Student: The target is a DUF1893 domain-containing protein from Chloroflexota.

Target sequence: MFKLFLDSDDTLRIYQDEILLFSSEKDRLLPLMQYIADCGPGRQPVTIFDKVMGNAAALLAVKANCQEVYSPLGSELAIKTLEKHGIEYHLTEIVPYIQRPDGKGMCPMEKLSLDKTPEEFYKEMKSRIEANK

Starting binder sequence: MTAYEREVERAFETFKALNDPALRAELRRAILAAERSPEGVREAKRLVADAMKKAPPRLYPIYFELLMIVDRAQ

In silico complex, binder last:
Amino acid sequence: MFKLFLDSDDTLRIYQDEILLFSSEKDRLLPLMQYIADCGPGRQPVTIFDKVMGNAAALLAVKANCQEVYSPLGSELAIKTLEKHGIEYHLTEIVPYIQRPDGKGMCPMEKLSLDKTPEEFYKEMKSRIEANK
Amino acid sequence: MTAYEREVERAFETFKALNDPALRAELRRAILAAERSPEGVREAKRLVADAMKKAPPRLYPIYFELLMIVDRAQ
Repeated sequence: MFKLFLDSDDTLRIYQDEILLFSSEKDRLLPLMQYIADCGPGRQPVTIFDKVMGNAAALLAVKANCQEVYSPLGSELAIKTLEKHGIEYHLTEIVPYIQRPDGKGMCPMEKLSLDKTPEEFYKEMKSRIEANK
Repeated sequence: MTAYEREVERAFETFKALNDPALRAELRRAILAAERSPEGVREAKRLVADAMKKAPPRLYPIYFELLMIVDRAQ
């Protein structure tokens, strides 16, 4: 399942057991925010495949009732959050933090996610999305 | 020069980790051409996605930024 995800153009896939519940080709955190808003966390946990697992994505995985994540790229910041919340993780490459594309520091979403609970971060992201409507 | 063309040139000036000259030239040309038609957008996205699948994962944020730029071509 992970190789099929890597070979696809999807940036996000969410499964419950073997059933695909949600997928998206859109970048950033909007697909995961949309899943949480539209489908909400169900009673049963999900498995998340994401192309970049930074701390922001890890916090939203908690909101999504995730038990396990797969990603080609993860950060040590994300691992700390995943471990704190009992989420298993399978990350191909691990970096200290997700960098900006220009290499000049921490990605803004990684920075925004610091020192926040999953609920605090979700609320902050909802506010930013609504401001951009 | 259009605002889109300036954005593309700035991106390639700043994304130094993308350092394969032939790949850079191919991607730059396709992304600049995306402004001309919806078919150009689709082709640019295909080339970026194909390049990303062959790249080390630590470069994926750069490729995602290029995809976001192409989305602004039209």

All structures and mutation effects here are computed predictions, not measurements.

How does the binder fare with T14H and P61M together?

Tutor: Predicted affinity holds about level, so the starting design remains the incumbent. In binder helix 1, His14 only grazes the target's Asp102, as threonine does. In helix 4, Pro61 rests against the target's Leu73, whereas the longer Met61 reaches Arg28, Val52 and Ile98. Other packing appears nearby, but binder Arg58 loses its backbone hydrogen bond to target Glu93, so gains and losses may cancel.

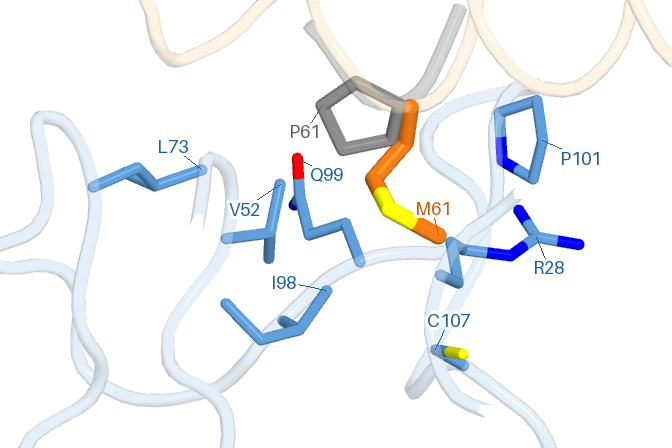
P61M, with the old side chain in gray, the new one in orange, and target residues including Arg28, Val52, Leu73 and Ile98 in blue. The close-ups each come from a single predicted structure, whose polar contacts are dashed; a bond that most other predictions lack is treated as absent in the text.

Student: What does R58S do?

Tutor: It is inferior by the score. Binder Arg58 lies against the target's Glu93 and forms a backbone hydrogen bond with it, while Ser58 only brushes Glu93 and Leu73. Serine has the same backbone, so the long side chain may help hold this stretch in place.

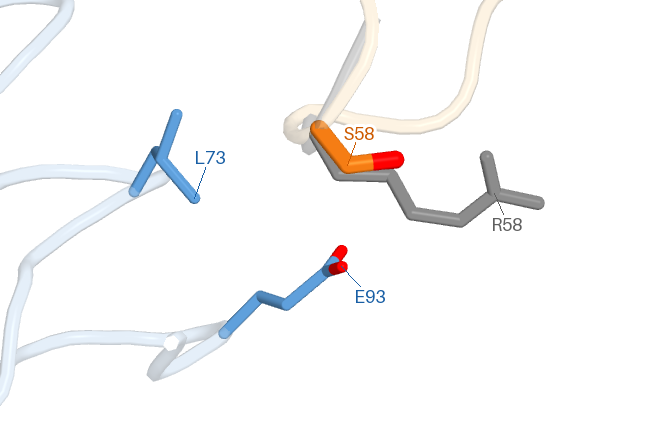
R58S beside the target's Leu73 and Glu93.

Student: And F15I?

Tutor: This mutant roughly ties with the incumbent and is not kept. Phe15, in a binder loop, sits against the target's Pro101, which isoleucine hardly reaches. Binder Arg58 meanwhile gains a salt bridge to target Glu93, possibly offsetting the lost packing.

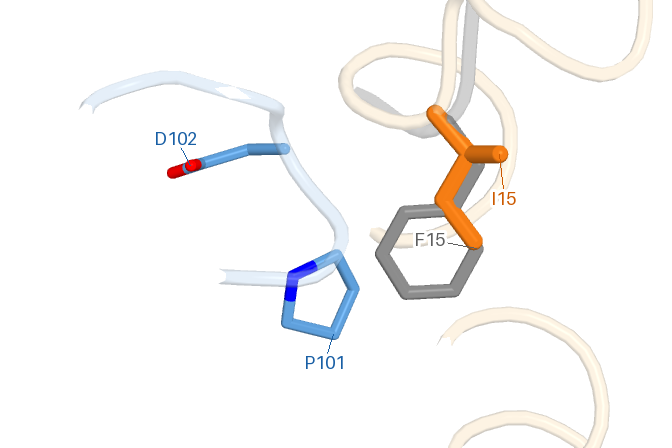
F15I near the target's Pro101 and Asp102.

Student: What about F64N with M68Y?

Tutor: Predicted affinity falls. The binder's Phe64 nestles among the target's Thr11, Asp27, Lys51 and Val52, where the small, polar Asn64 makes only glancing contact. Tyr68 keeps methionine's contact with target Arg28 and adds Asp27, while binder Arg58 loses its backbone hydrogen bond. Removing the ring at 64 is a plausible cause, though the two mutations are not separated.

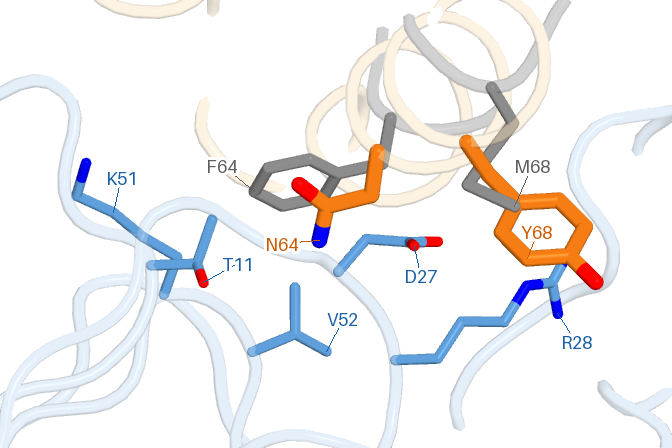
F64N and M68Y with the target's Thr11, Asp27, Arg28, Lys51 and Val52.

Student: How does P61M do alongside M68S?

Tutor: The pair is superior by the score and becomes the incumbent. Met61 again trades the target's Leu73 for Arg28, Val52 and Ile98, and binder Tyr60 gains contact with Val52. Ser68 gives up target Arg28 and has no steady partner, and Arg58's backbone hydrogen bond goes.

A flexible, nonpolar methionine suits valine and isoleucine. Yet P61M brings no gain when paired with T14H, so the accompanying mutation seems to matter, and neither change here can take sole credit.

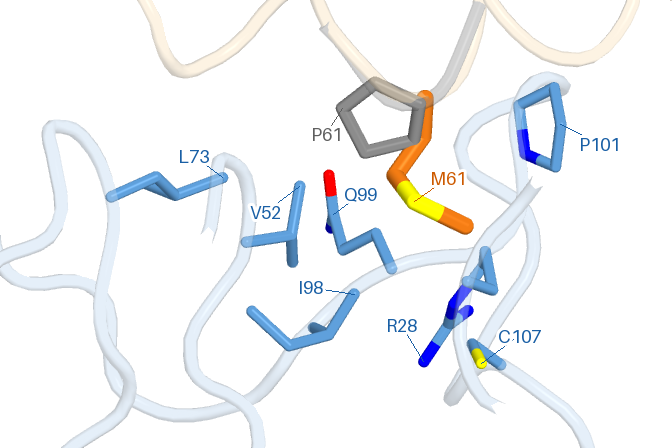
P61M among target residues including Arg28, Val52, Leu73 and Ile98.

Student: What happens with A49N?

Tutor: Predicted affinity rises, and the mutation is carried forward. Ala49, in binder helix 3, scarcely reaches the target's Asp9, but Asn49 settles against it. A longer, polar side chain probably makes a better neighbour for that carboxylate.

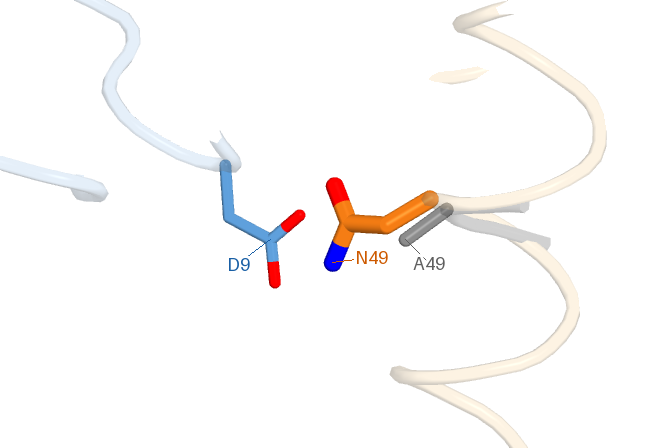
A49N next to the target's Asp9.

Student: And F15R combined with K53M?

Tutor: That mutant is far inferior by the score. In the incumbent, Phe15 meets the target's Pro101, while Lys53 in helix 3 forms a salt bridge with target Asp9, hydrogen-bonds to the backbone of Asp7 and lies along Asp7 and Ser8. The mutant cannot be placed reliably on the target, so its contacts are unknown. Methionine cannot supply lysine's charge, which may contribute, but F15R could share the blame.

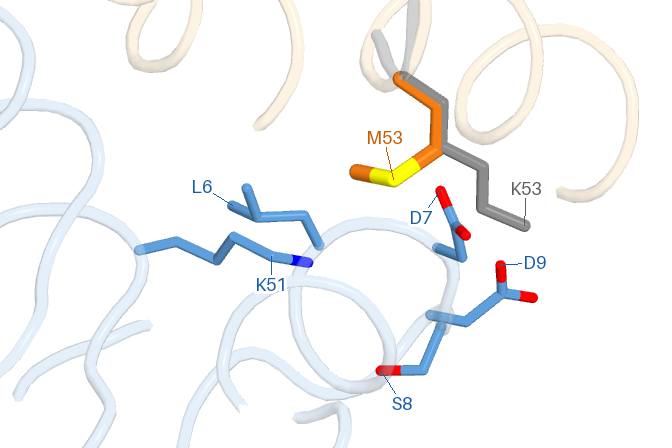
K53M laid onto the incumbent's pose, near target residues including Asp7, Ser8 and Asp9.

Student: What comes of T14E with N49R?

Tutor: Predicted affinity rises, making this the new incumbent. Arg49 retains the contact with the target's Asp9 and adds a salt bridge to Glu25, so a long, positive side chain seems well matched to this acidic patch. Binder Phe15 also gains contact with target Asp102. Glu14, however, replaces threonine's packing against Asp102 with a nearby like charge. The new bridge may outweigh that repulsion, but the pair does not reveal each mutation's share.

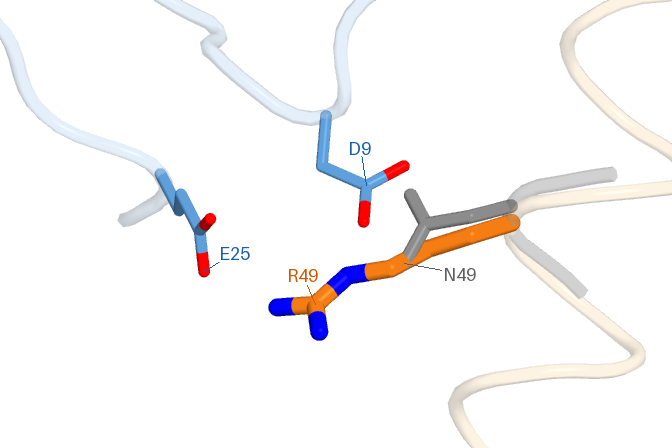
N49R with the target's Asp9 and Glu25.

Student: How about R49M and E65R?

Tutor: Predicted affinity falls sharply. Met49 still touches the target's Asp9 but loses the bridge to Glu25. In the incumbent, Glu65 of helix 4 pairs with target Arg28; Arg65 loses that pairing and keeps only the contact with Pro101. Binder Phe15 and Phe64 each shed some packing too. Breaking both charge pairs is the likely cost.

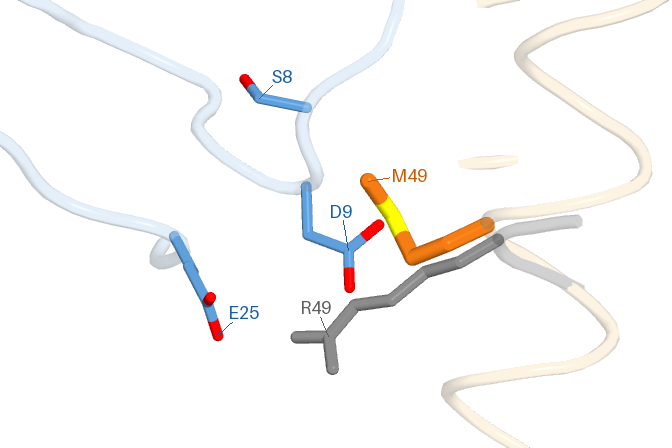
R49M near the target's Ser8, Asp9 and Glu25.

Student: What is the effect of F64D?

Tutor: By the score it is far inferior. The ring's contacts with the target's Thr11, Asp27, Lys51 and Val52 give way to a short carboxylate close to the negative Asp27. Asp64 does form a salt bridge with target Arg28, but that apparently cannot repay the lost packing and the repulsion.

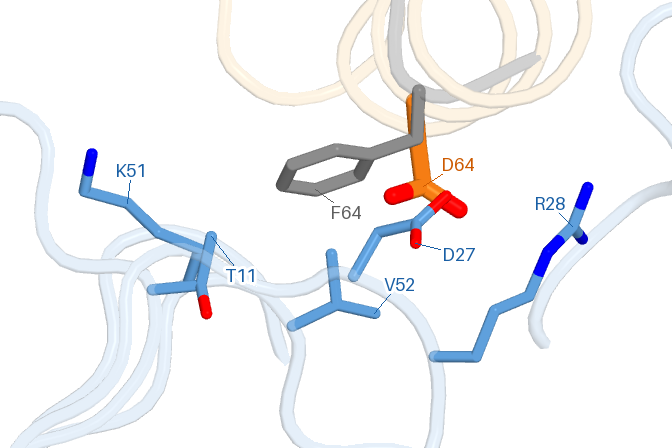
F64D among the target's Thr11, Asp27, Arg28, Lys51 and Val52.

Student: And E14D together with K53N?

Tutor: This pair is inferior to the incumbent by the score. Asp14 leaves a negative charge near the target's Asp102, much as glutamate does. The bigger structural change is at binder position 53, where lysine's bridge to target Asp9 and packing against Asp7 dwindle to faint contacts with Leu6, Ser8 and Asp9. That makes K53N the likelier cause, though the pair alone cannot establish it.

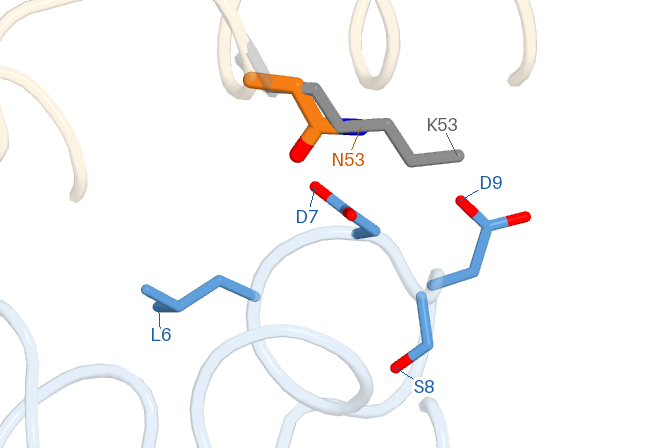
K53N alongside the target's Leu6, Asp7, Ser8 and Asp9.

Student: What does E65F give?

Tutor: A fall in predicted affinity. Phe65 lies against the target's Pro101 just as glutamate does, but it cannot form the salt bridge with Arg28. As a single mutation, it suggests that the negative charge matters here and that nonpolar bulk is no substitute.

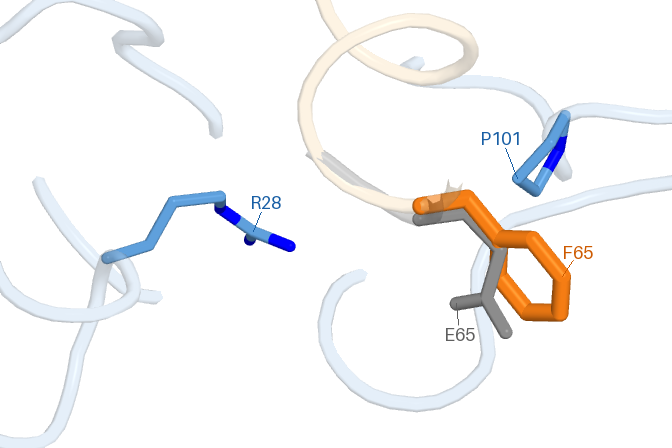
E65F with the target's Arg28 and Pro101.

Student: How does F64Y compare?

Tutor: It is about equal by the score, so Phe64 stays. Tyrosine keeps the target's Thr11 and Asp27 but loses the packing with Lys51 and Val52, while binder Lys53 fits more snugly against target Asp9. Set beside the asparagine and aspartate mutants, this suggests that an aromatic ring counts for more than its exact partners.

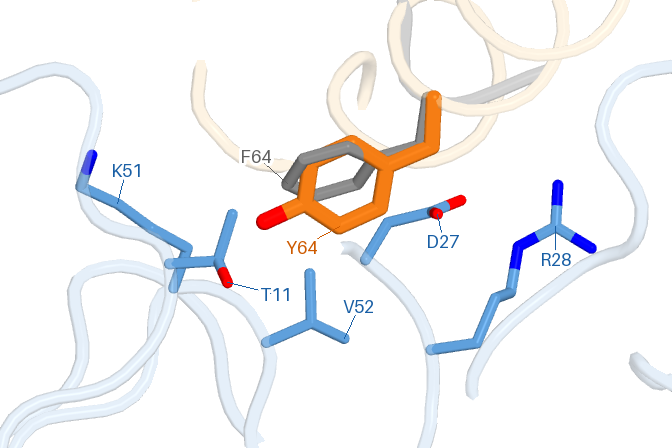
F64Y amid the target's Thr11, Asp27, Arg28, Lys51 and Val52.

Student: And F15W?

Tutor: Predicted affinity falls. Trp15 meets the target's Pro101 and Asp102, the same partners Phe15 has, so the contacts do not explain why the larger ring does worse.

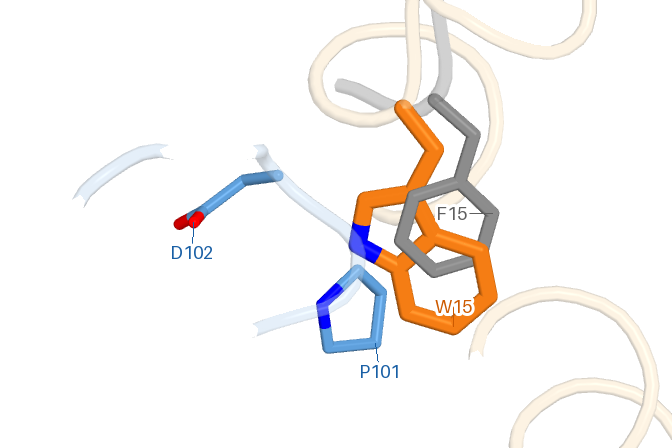
F15W beside the target's Pro101 and Asp102.

Student: What about K53N by itself?

Tutor: It is inferior by the score. Asn53 loses both the salt bridge to the target's Asp9 and the contact with Asp7, and merely skims Leu6. Asparagine presumably lacks the reach and charge needed here, and this mutation could by itself account for the fall seen when it accompanies E14D.

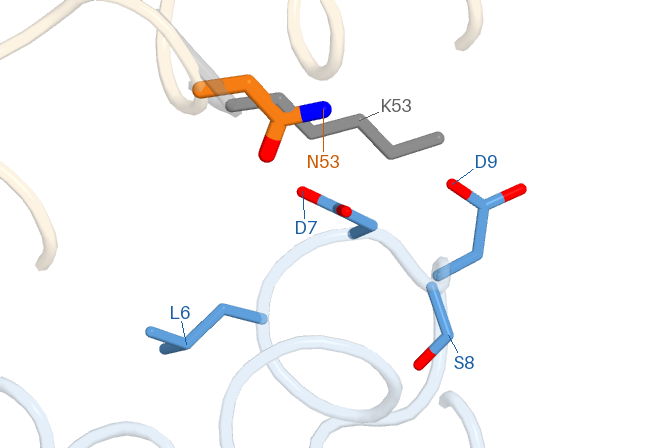
K53N near the target's Leu6, Asp7, Ser8 and Asp9.

Student: What happens with E13R?

Tutor: Predicted affinity is essentially unchanged, and the incumbent stands. Neither glutamate nor arginine at this helix 1 position has a lasting contact with the target, which probably explains why even a charge reversal is tolerated.

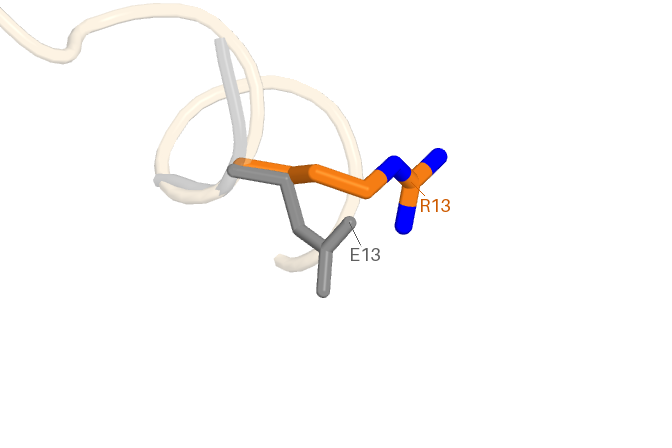
E13R, with no target residue close enough to be drawn.

Student: How does R49T fare?

Tutor: Predicted affinity falls. The short Thr49 hardly reaches the target's Asp9 and has no bridge to Glu25. Because only position 49 changes, this is direct evidence that arginine contributes, probably through both its length and its charge.

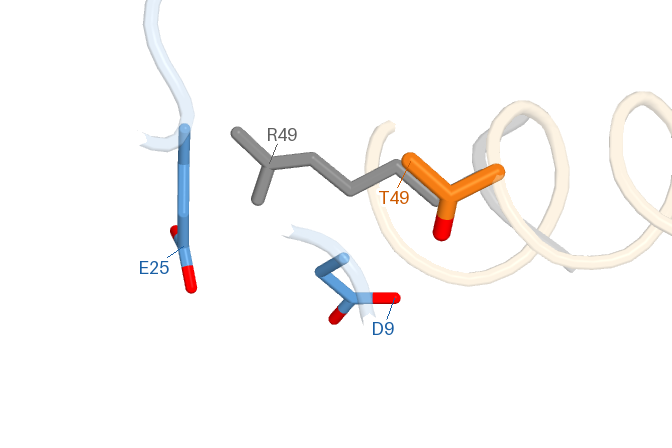
R49T with the target's Asp9 and Glu25.

Student: And P57A?

Tutor: The mutant and the incumbent are about level by the score, so proline is retained. Pro57, in binder helix 4, sits against the target's Pro72, Leu73 and Glu93. Alanine keeps the first two, suggesting that a small nonpolar side chain is enough for this surface.

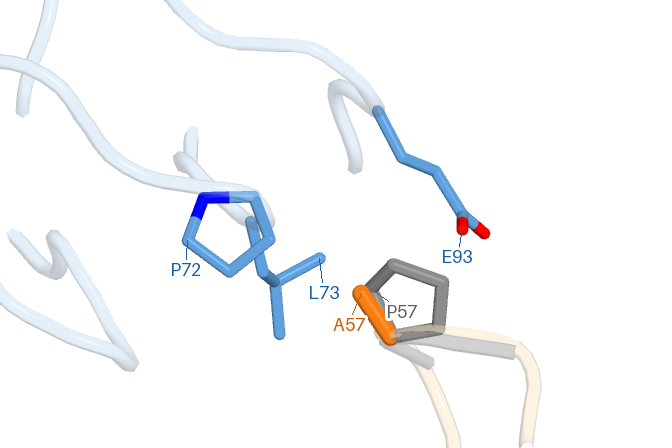
P57A next to the target's Pro72, Leu73 and Glu93.

Student: What do E14R and P57K do together?

Tutor: Predicted affinity falls steeply. Arg14 removes the like-charge pairing with the target's Asp102, though it only grazes that residue. Lys57 keeps proline's partners and adds a backbone hydrogen bond to target Glu93, and binder Arg49 gains a bridge to target Asp9. The one evident loss is binder Phe15's contact with Asp102. These contacts do not account for so large a fall, and neither mutation can be singled out.

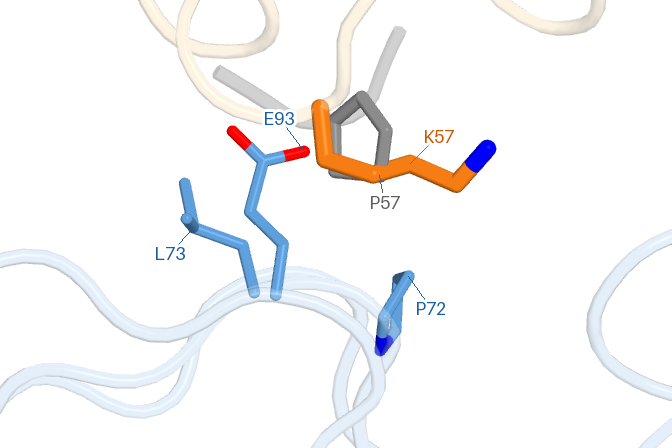
P57K with the target's Pro72, Leu73 and Glu93.

Student: Which design is best overall?

Tutor: The incumbent carrying T14E, A49R, P61M and M68S relative to the start, with position 49 reached by way of asparagine. It is far superior to the starting design by the score, and its interface is predicted with confidence.

Final binder sequence: MTAYEREVERAFEEFKALNDPALRAELRRAILAAERSPEGVREAKRLVRDAMKKAPPRLYMIYFELLSIVDRAQ

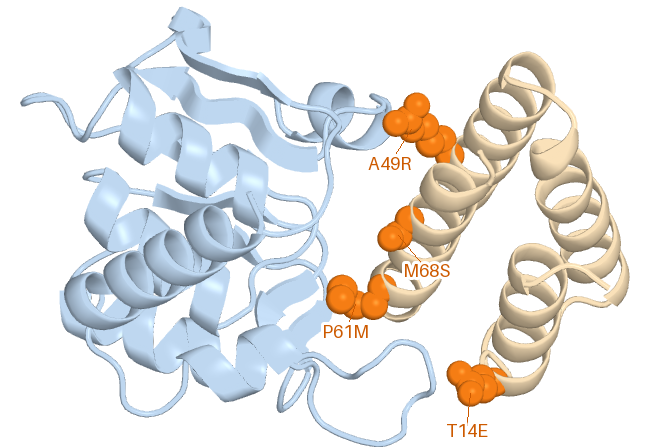
The whole final complex, with the target in pale blue, the binder in pale orange and the side chains that differ from the start as orange spheres.

Student: So what does this target want from a binder?

Tutor: The predictions favor complementary charges around a patch of aromatic and nonpolar packing. Helix 3 does best with long, positive side chains: Arg49 for the target's Glu25 and Asp9, and Lys53 for Asp9 and Asp7. Helix 4 does best with the negative Glu65 facing target Arg28, Arg58 along target Glu93, and an aromatic ring at 64, either phenylalanine or tyrosine, against target Thr11 and Asp27.

Around these, binder Tyr60 and Met61 cover the target's Val52, with Met61 also reaching Ile98, although methionine's gain is seen only together with Ser68. Binder Phe15 and Ile62 cover target Pro101. Proline or alanine serves at 57, and position 13 accepts either charge.

The predictions argue against shortening Arg49, Lys53 or Arg58 to neutral residues, removing the acid at 65, putting a small polar or acidic residue at 64, placing tryptophan at 15, and combining Arg14 with Lys57. They also caution against trusting a new salt bridge on sight, since a mutant can gain one while its predicted affinity falls sharply.